# Designing a minibinder for a basic surface

How does a small helical protein hold on to a surface made largely of lysine and arginine? Their side chains are flexible, positively charged and comfortable in water, so a binder has to compete with the solvent for every contact.

That is the problem at this site on a nuclear transport factor 2 family protein from Flavobacteriaceae. Every complex described here is modeled, and every binding outcome is a prediction rather than a measurement.

Target sequence: MKKITLLLVLIFAFSSYSQDSKITNEQKIKHVIHQFFESLEKKDAALMQKTTMDEAQIWRRYNNKKPIEMDMRFSKDDLPKMQALPDVKEVALQFEISLGNGIATAWVPYEFWVEDKFSHCGVDAFTLFEVDGKWKIISAAYTVEKQKCKRLTRKK

Starting 80-residue binder: NRFAGWSPEEREKARKELLKDIEDALELFIEDMQELIAEGEEAAREGNKEAYEEAIEDIADAIEQYVAYMAELITDLALL

In silico complex, binder last:
């Protein structure tokens, strides 16, 4: 009786600890992505640089154009341009995060607002590394959509 | 007017790009409507009420977004 009771308490405590640890890593990744979005809204180049690897690559796919157009830039090349941005806000609609050993991906449907007006939607696909106990964005690829925005959050 | 102070060459380049954006938006809208209508027809054939209602909602949403986007493009064209 006492030995079985103690074992059940230990199993319950271990399960709670394990789940809390996993949730904490997911929250750290969400926080980094929120800081990246905050850096755009506040035009804060230091915050953007803090959340990204120095050579982070940003790919863009214009799904609103025919034929489809795509380009790439380094996140660091955005830093000197941030003060000239209009008032913008990027809003995550949801997060789908996969964690590995020092690597994560985040699938983040988003809305983008310019001067308090809806501009476009899409999906941000982030890849992150854990570096010295901190998560950093090493790449993002995103789509630009002008139509069918509600379909971006549907489960298949 | 956000185009005030632009050179004639800058305005003409913007006008051509804007006309292309209008053309692309229309073509994509037609393709999206064809796809959504086909989804609704398939749902109806299968008796799938949930999928049918989703297709109808998606059609309404696509129309709303298209009208808003096209209004933005036409406004900019009128300012050029």
């Amino acid at each position: 009786m006492k030995k079985i009771t103690l074992l059940l308490v230990l199993i319950f405590a271990f399960s709670s600890y394990s789940q809390d640890s996993k949730i904490t890593n997911e929250q750290k990744i969400k926080h980094v992505i929120h800081q990246f979005f905050e850096s755009l809204e506040k035009k804060d180049a230091a915050l953007m640089q803090k959340t990204t690897m120095d050579e982070a690559q940003i790919w863009r796919r214009y799904n609103n154009k025919k034929p489809i157009e795509m380009d790439m830039r380094f996140s660091k090349d955005d830093l000197p341009k941030m003060q000239a941005l209009p008032d913008v806000k990027e809003v995550a609609l949801q997060f789908e995060i996969s964690l590995g050993n020092g690597i994560a991906t985040a699938w983040v449907p988003y809305e983008f607002w310019v001067e308090d007006k809806f501009s476009h939607c899409g999906v941000d696909a982030f890849t992150l590394f854990e570096v010295d106990g901190k998560w950093k964005i090493i790449s993002a690829a995103y789509t630009v959509e002008k139509q069918k925005c509600k379909r971006l959050t549907r489960k298949k | 007017n956000r185009f005030a102070g632009w050179s004639p060459e800058e305005r003409e380049k913007a006008r051509k790009e804007l006309l292309k954006d209008i053309e692309d938006a229309l073509e994509l809208f037609i393709e999206d409507m064809q796809e959504l209508i086909a989804e609704g027809e398939e749902a109806a054939r299968e008796g799938n009420k949930e999928a049918y209602e989703e297709a109808i909602e998606d059609i309404a949403d696509a129309i709303e977004q298209y009208v808003a986007y096209m209004a933005e493009l036409i406004t900019d064209l009128a300012l050029l």

The binder's helix 1 runs past the target's N64–K66 loop and reaches target K148 and R151, while helix 2 follows the target from K146 to R154. All mutations are in the binder. Each design is made from, and compared with, the current lead, meaning the best design so far.

## Contacts along both helices

The first design changes D to E at positions 24, 32 and 61, and L to F at position 28. Binder D24 hydrogen-bonds to the backbone of target K66, L28 rests against target N64 and K66, and D32 and D61 form salt bridges with target K148 and K150, respectively. Do these mutations make the association less stable?

Yes, it is predicted to be far less stable, and the binder cannot be placed reliably. All four side chains grow, so crowding is plausible, but no single mutation can be blamed.

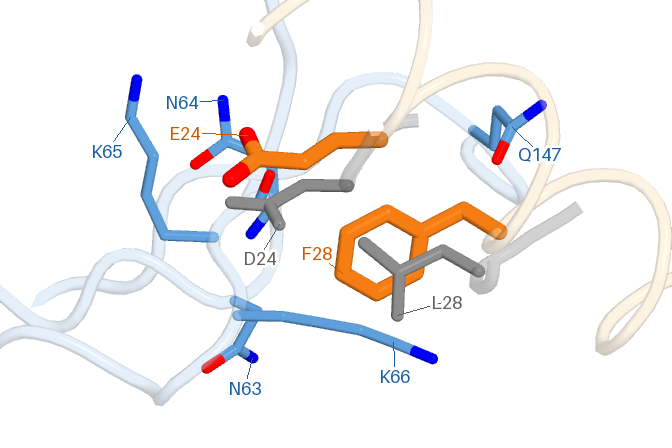
L to F at position 28 and D to E at position 24 near target N64, K65 and K66, with old side chains gray, new ones orange and target residues blue. In every panel, a dashed line is a polar contact in that particular model; a bond that most other predictions lack is treated as absent in the text.

Binder E72 only grazes target K146. Is E to R at position 72 a gain, a loss or neutral for binding?

It is a large predicted loss, with no dependable pose. A likely reason is repulsion between the new positive charge and nearby target lysines.

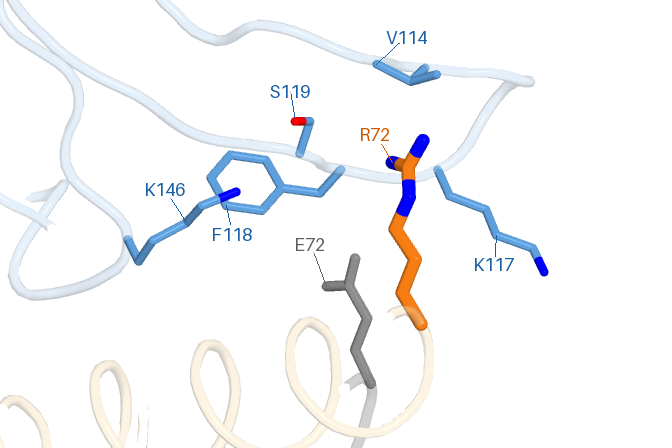
E to R at position 72, with target K117 and K146.

Binder Y69 lies against target K146. Does Y to F at position 69 give a better, worse or equivalent binder?

The prediction is a worse binder, whose placement is uncertain. Only a hydroxyl group is removed, and the contacts do not explain why that matters.

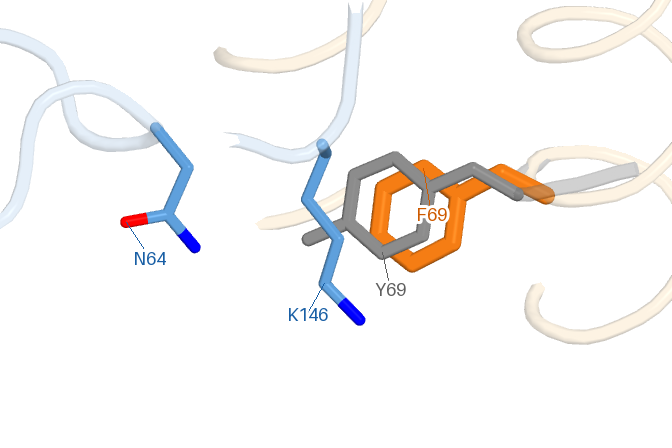
Y to F at position 69, with target N64 and K146.

Now take Y to S at position 66, where the tyrosine brushes target Q147, together with Y to L at position 69, beside target K146. Would you expect the hold to loosen?

No, the modeled hold is about the same, and neither mutation is kept. Binder S66 hydrogen-bonds to target Q147, and L69 sits against target K146 and Q147. Among other new contacts, binder E72 pairs with target K117. An aromatic ring at position 69 thus seems dispensable, at least alongside S66.

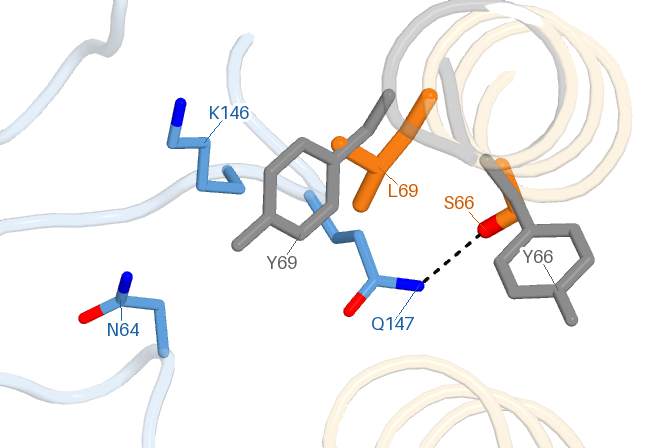
Y to L at position 69 and Y to S at position 66, with target K146 and Q147.

## The binder's loop and the target's helix

Binder W6 sits in a loop and makes no lasting contact with the target. Should W to F at position 6 be considered a downgrade?

No, it is predicted to be a lateral move, as suits a position away from the interface. The starting design remains the current lead.

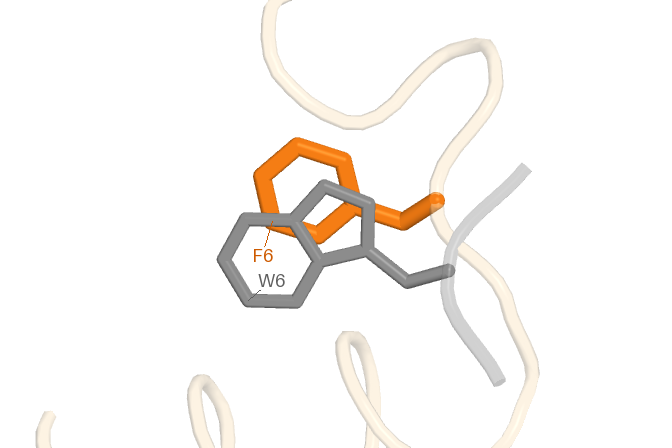
W to F at position 6, with no target residue close enough to draw.

Binder E39 and D61 form salt bridges with R151 and K150, respectively, in a target helix. Do E to A at position 39 and D to T at position 61 make the association less stable?

No, the computed association is more stable, and this design becomes the current lead. Binder A39 has no persistent contact, while T61 still leans on target K150. Binder D32 switches its salt bridge from target K148 to R151, which also gains a contact with binder L36 and loses its bridge to binder D58. This rearrangement may be the benefit, though neither mutation is tested alone.

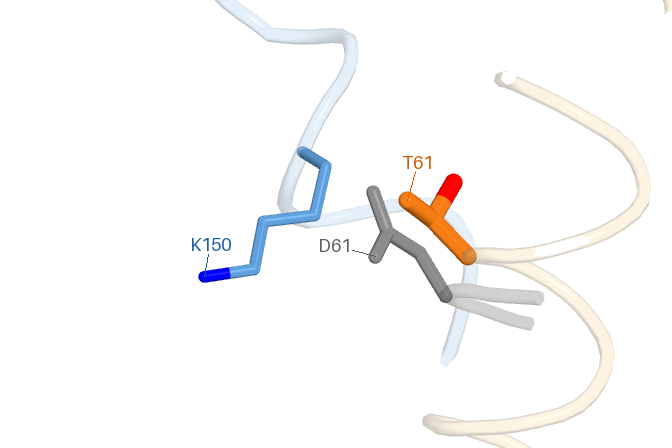
D to T at position 61, with target K150.

## The lysine loop and the backbone around target C149

Consider D to N at position 24, D to E at position 32, Q to E at position 65 and Y to H at position 69. In the current lead, D24 bonds to the backbone of target K66, D32 pairs with target R151, Q65 bonds to the backbone of target K148 and C149, and Y69 meets target K146. Is this a gain, a loss or neutral?

The prediction is a heavy loss. Binder E65 adds a bond to the backbone of target K150, and E32 and H69 keep their partners. However, N24 hardly reaches the target's lysine loop, and binder K20 and D21 lose their bonds to it. Weakened contact with that loop is a plausible cause.

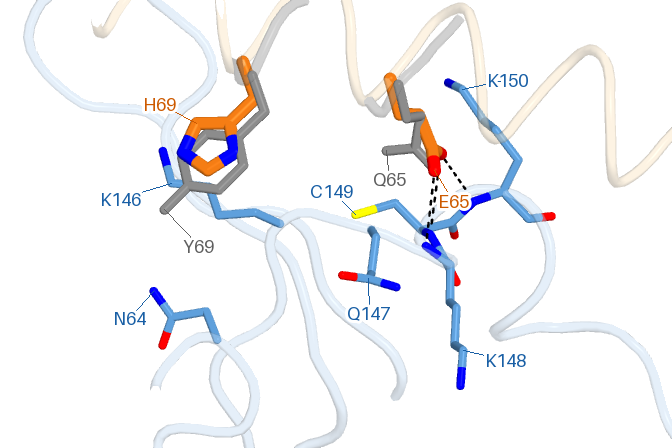
Q to E at position 65 and Y to H at position 69, with target K146 through K150.

Binder D24 and L28 both lie against the lysine loop. Do D to A at position 24 and L to E at position 28 give a better, worse or equivalent binder?

They give a far worse predicted binder. A24 only skims target K66, and E28 has slight contact with target Q147 and K148. Target K66 loses its contacts with binder K20, E27 and E31, although its backbone picks up binder D21. New salt bridges to target K150 and R151 apparently cannot compensate.

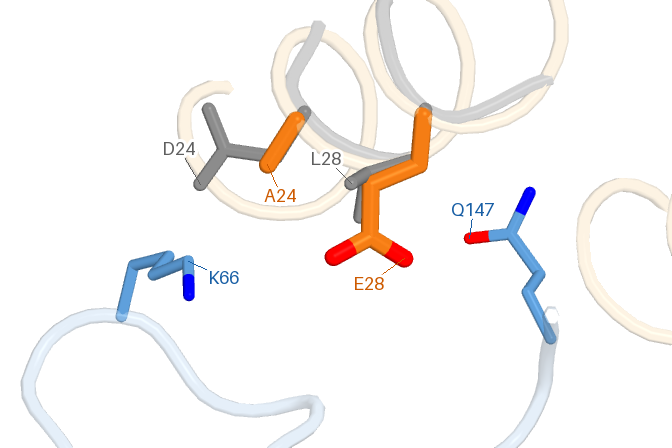
L to E at position 28 and D to A at position 24 near target K66 and Q147, with the old binder laid onto the new pose.

Binder Q65 hydrogen-bonds to the backbone of target K148 and C149. Would you expect Q to H at position 65 to loosen the hold?

Yes, the modeled hold loosens greatly. H65 loses those bonds and merely brushes target K146 and C149. Its rigid ring probably cannot put polar atoms where the flexible glutamine does.

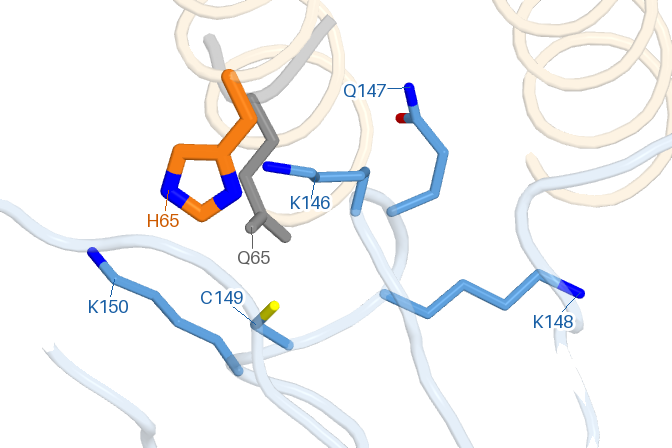
Q to H at position 65, with target K146, K148 and C149.

Another design combines W to M at position 6, D to E at position 21, L to N at position 28 and D to N at position 58. Binder W6 has no regular partner, D21 pairs with target K65, L28 rests on target N64 and K66, and D58 touches target R151 and pairs with R154. Is this a downgrade?

Yes, a severe one is predicted, and no trustworthy pose emerges. Losing the nonpolar leucine or the charge at position 58 could each contribute.

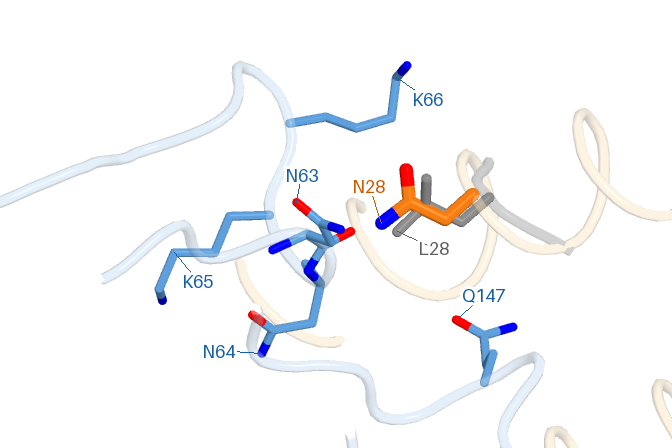
L to N at position 28 near target N64 and K66, with the variant laid onto the earlier design's pose.

Binder D24 bonds to the backbone of target K66, and D58 pairs with target R154. Does D to E at positions 24 and 58 make the association less stable?

Yes, computed stability falls sharply, and the binding arrangement is unresolved. Charge is unchanged, which suggests that side-chain length matters at one or both positions.

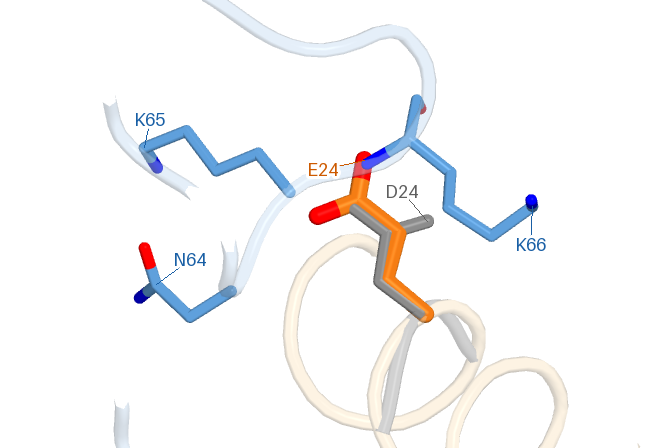
D to E at position 24 near target K65 and K66, with the variant laid onto the earlier design's pose.

Take E to F at position 27, L to M at position 28, E to K at position 31 and Q to H at position 65. The first three original residues touch target K66, E31 through a salt bridge, while Q65 bonds to the target's backbone. Is this a gain, a loss or neutral?

It is a large predicted loss, without a reliable pose. H65 is already damaging alone, and K31 may add repulsion from target K66.

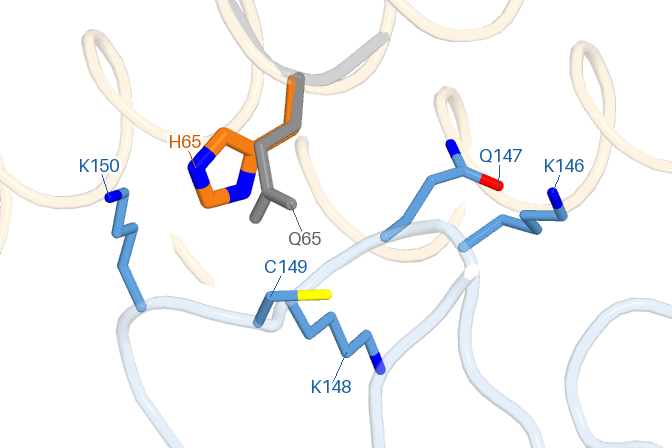
Q to H at position 65 near target K148 and C149, with the variant laid onto the earlier design's pose.

Now combine K to R at position 20, D to N at position 24, L to G at position 28 and A to L at position 62. Binder K20 and D24 bond to the backbone of target K66, L28 lies against the same loop, and A62 grazes target R151. Is the binder better, worse or equivalent?

It is predicted to be far worse, and its position on the target is unclear. Glycine removes a packing side chain and tends to weaken helices, but any of these mutations could contribute.

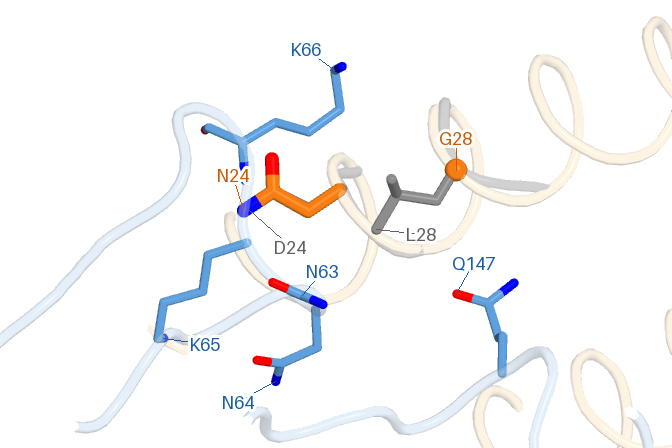
L to G at position 28 and D to N at position 24 near target N64 through K66, with the variant laid onto the earlier design's pose.

Return to binder Q65 and its bonds to the backbone of target K148 and C149. Would you expect Q to E at position 65, on its own, to loosen the hold?

No, the predicted hold tightens, and this design becomes the current lead. E65 keeps those bonds, adds one to the backbone of target K150, and nestles against target K148 and C149. A carboxylate accepts hydrogen bonds through both oxygens, which probably suits the backbone NH groups where the target's helix begins. The earlier loss in a design containing E65 therefore points to its accompanying mutations.

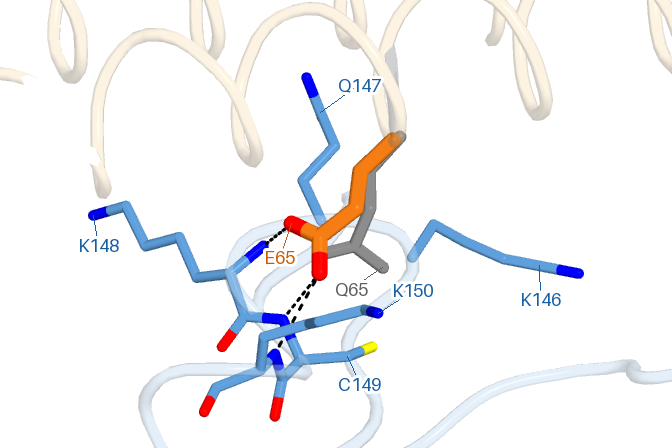
Q to E at position 65, with target K148, C149 and K150.

Binder E27 now lightly touches target K66, while L28 rests on target N64 and K66. Should E to K at position 27 with L to M at position 28 be considered a downgrade?

Yes, it is a steep predicted downgrade with no settled pose. K27 may repel target K66, and methionine may fit less well than branched leucine.

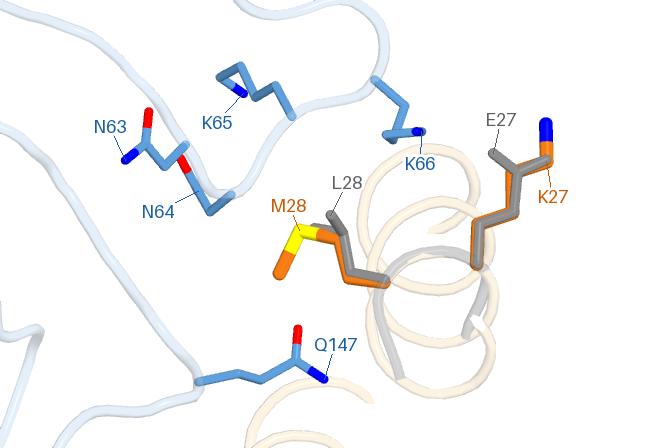
L to M at position 28 and E to K at position 27 near target N64 and K66, with the variant laid onto the earlier design's pose.

## Around target K150 and R154

Consider A to E at position 39, E to K at position 42, T to D at position 61 and A to G at position 62. Binder A39 and E42 have no lasting target contact, T61 leans on target K150, and A62 brushes target R151. Does the association become less stable?

No, it is predicted to become more stable, and all four mutations are kept. D61 stays against target K150 and forms a salt bridge with target R154. Binder E57 replaces E54 as another partner of that arginine, and binder E64 pairs with target K150. E39 and K42 make no persistent contact, and G62 only grazes target R151. Better charge pairing along helix 2 may explain the gain, but no mutation is isolated.

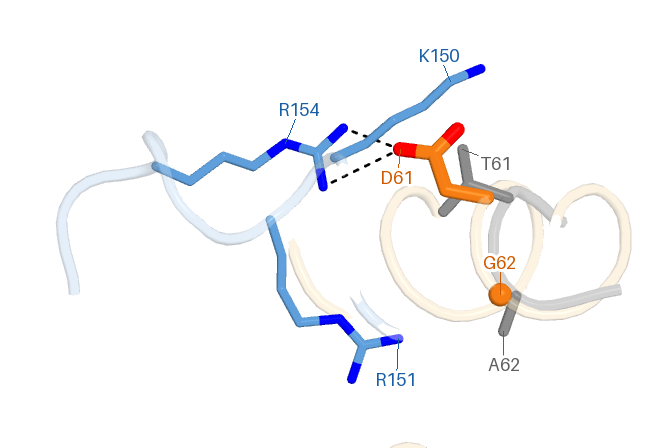
T to D at position 61 and A to G at position 62, with target K150, R151 and R154.

## The whole interface

This design is the best overall, with a confidently modeled interface and far better predicted binding than the start. Positions 39 and 61 have reverted, leaving E to K at position 42, A to G at position 62 and Q to E at position 65.

Final sequence: NRFAGWSPEEREKARKELLKDIEDALELFIEDMQELIAEGEKAAREGNKEAYEEAIEDIADGIEEYVAYMAELITDLALL

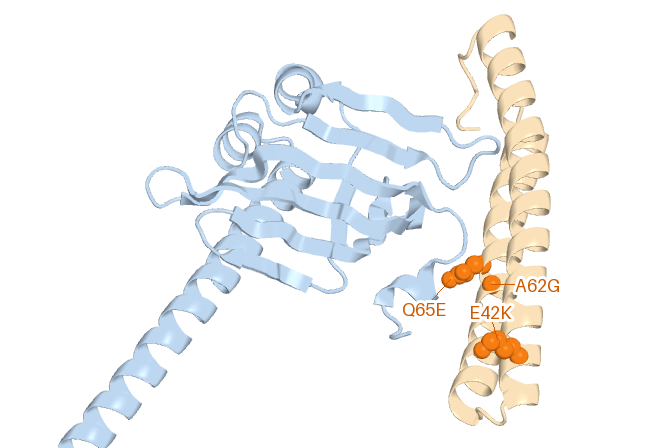
The final complex, with the target pale blue, the binder pale orange and side chains that differ from the start as orange spheres.

On binder helix 1, the predictions favor a short carboxylate at position 24 and leucine at 28 against the lysine loop, supported by K20, E27 and E31. Every design that alters position 24 or 28 fares far worse, although neither is changed alone.

On helix 2, the clearest preference is glutamate at position 65, facing the backbone of target K148 through K150. Acidic binder residues at 32, 57, 58, 61 and 64 pair with target K150, R151 and R154, and these pairings can shift. Position 69 suits tyrosine, or leucine alongside S66.

The predictions argue against histidine at 65, phenylalanine at 69 and arginine at 72. They also suggest, from combined mutations only, avoiding lysine at 27 or 31 and not assuming that glutamate can stand in for an interface aspartate.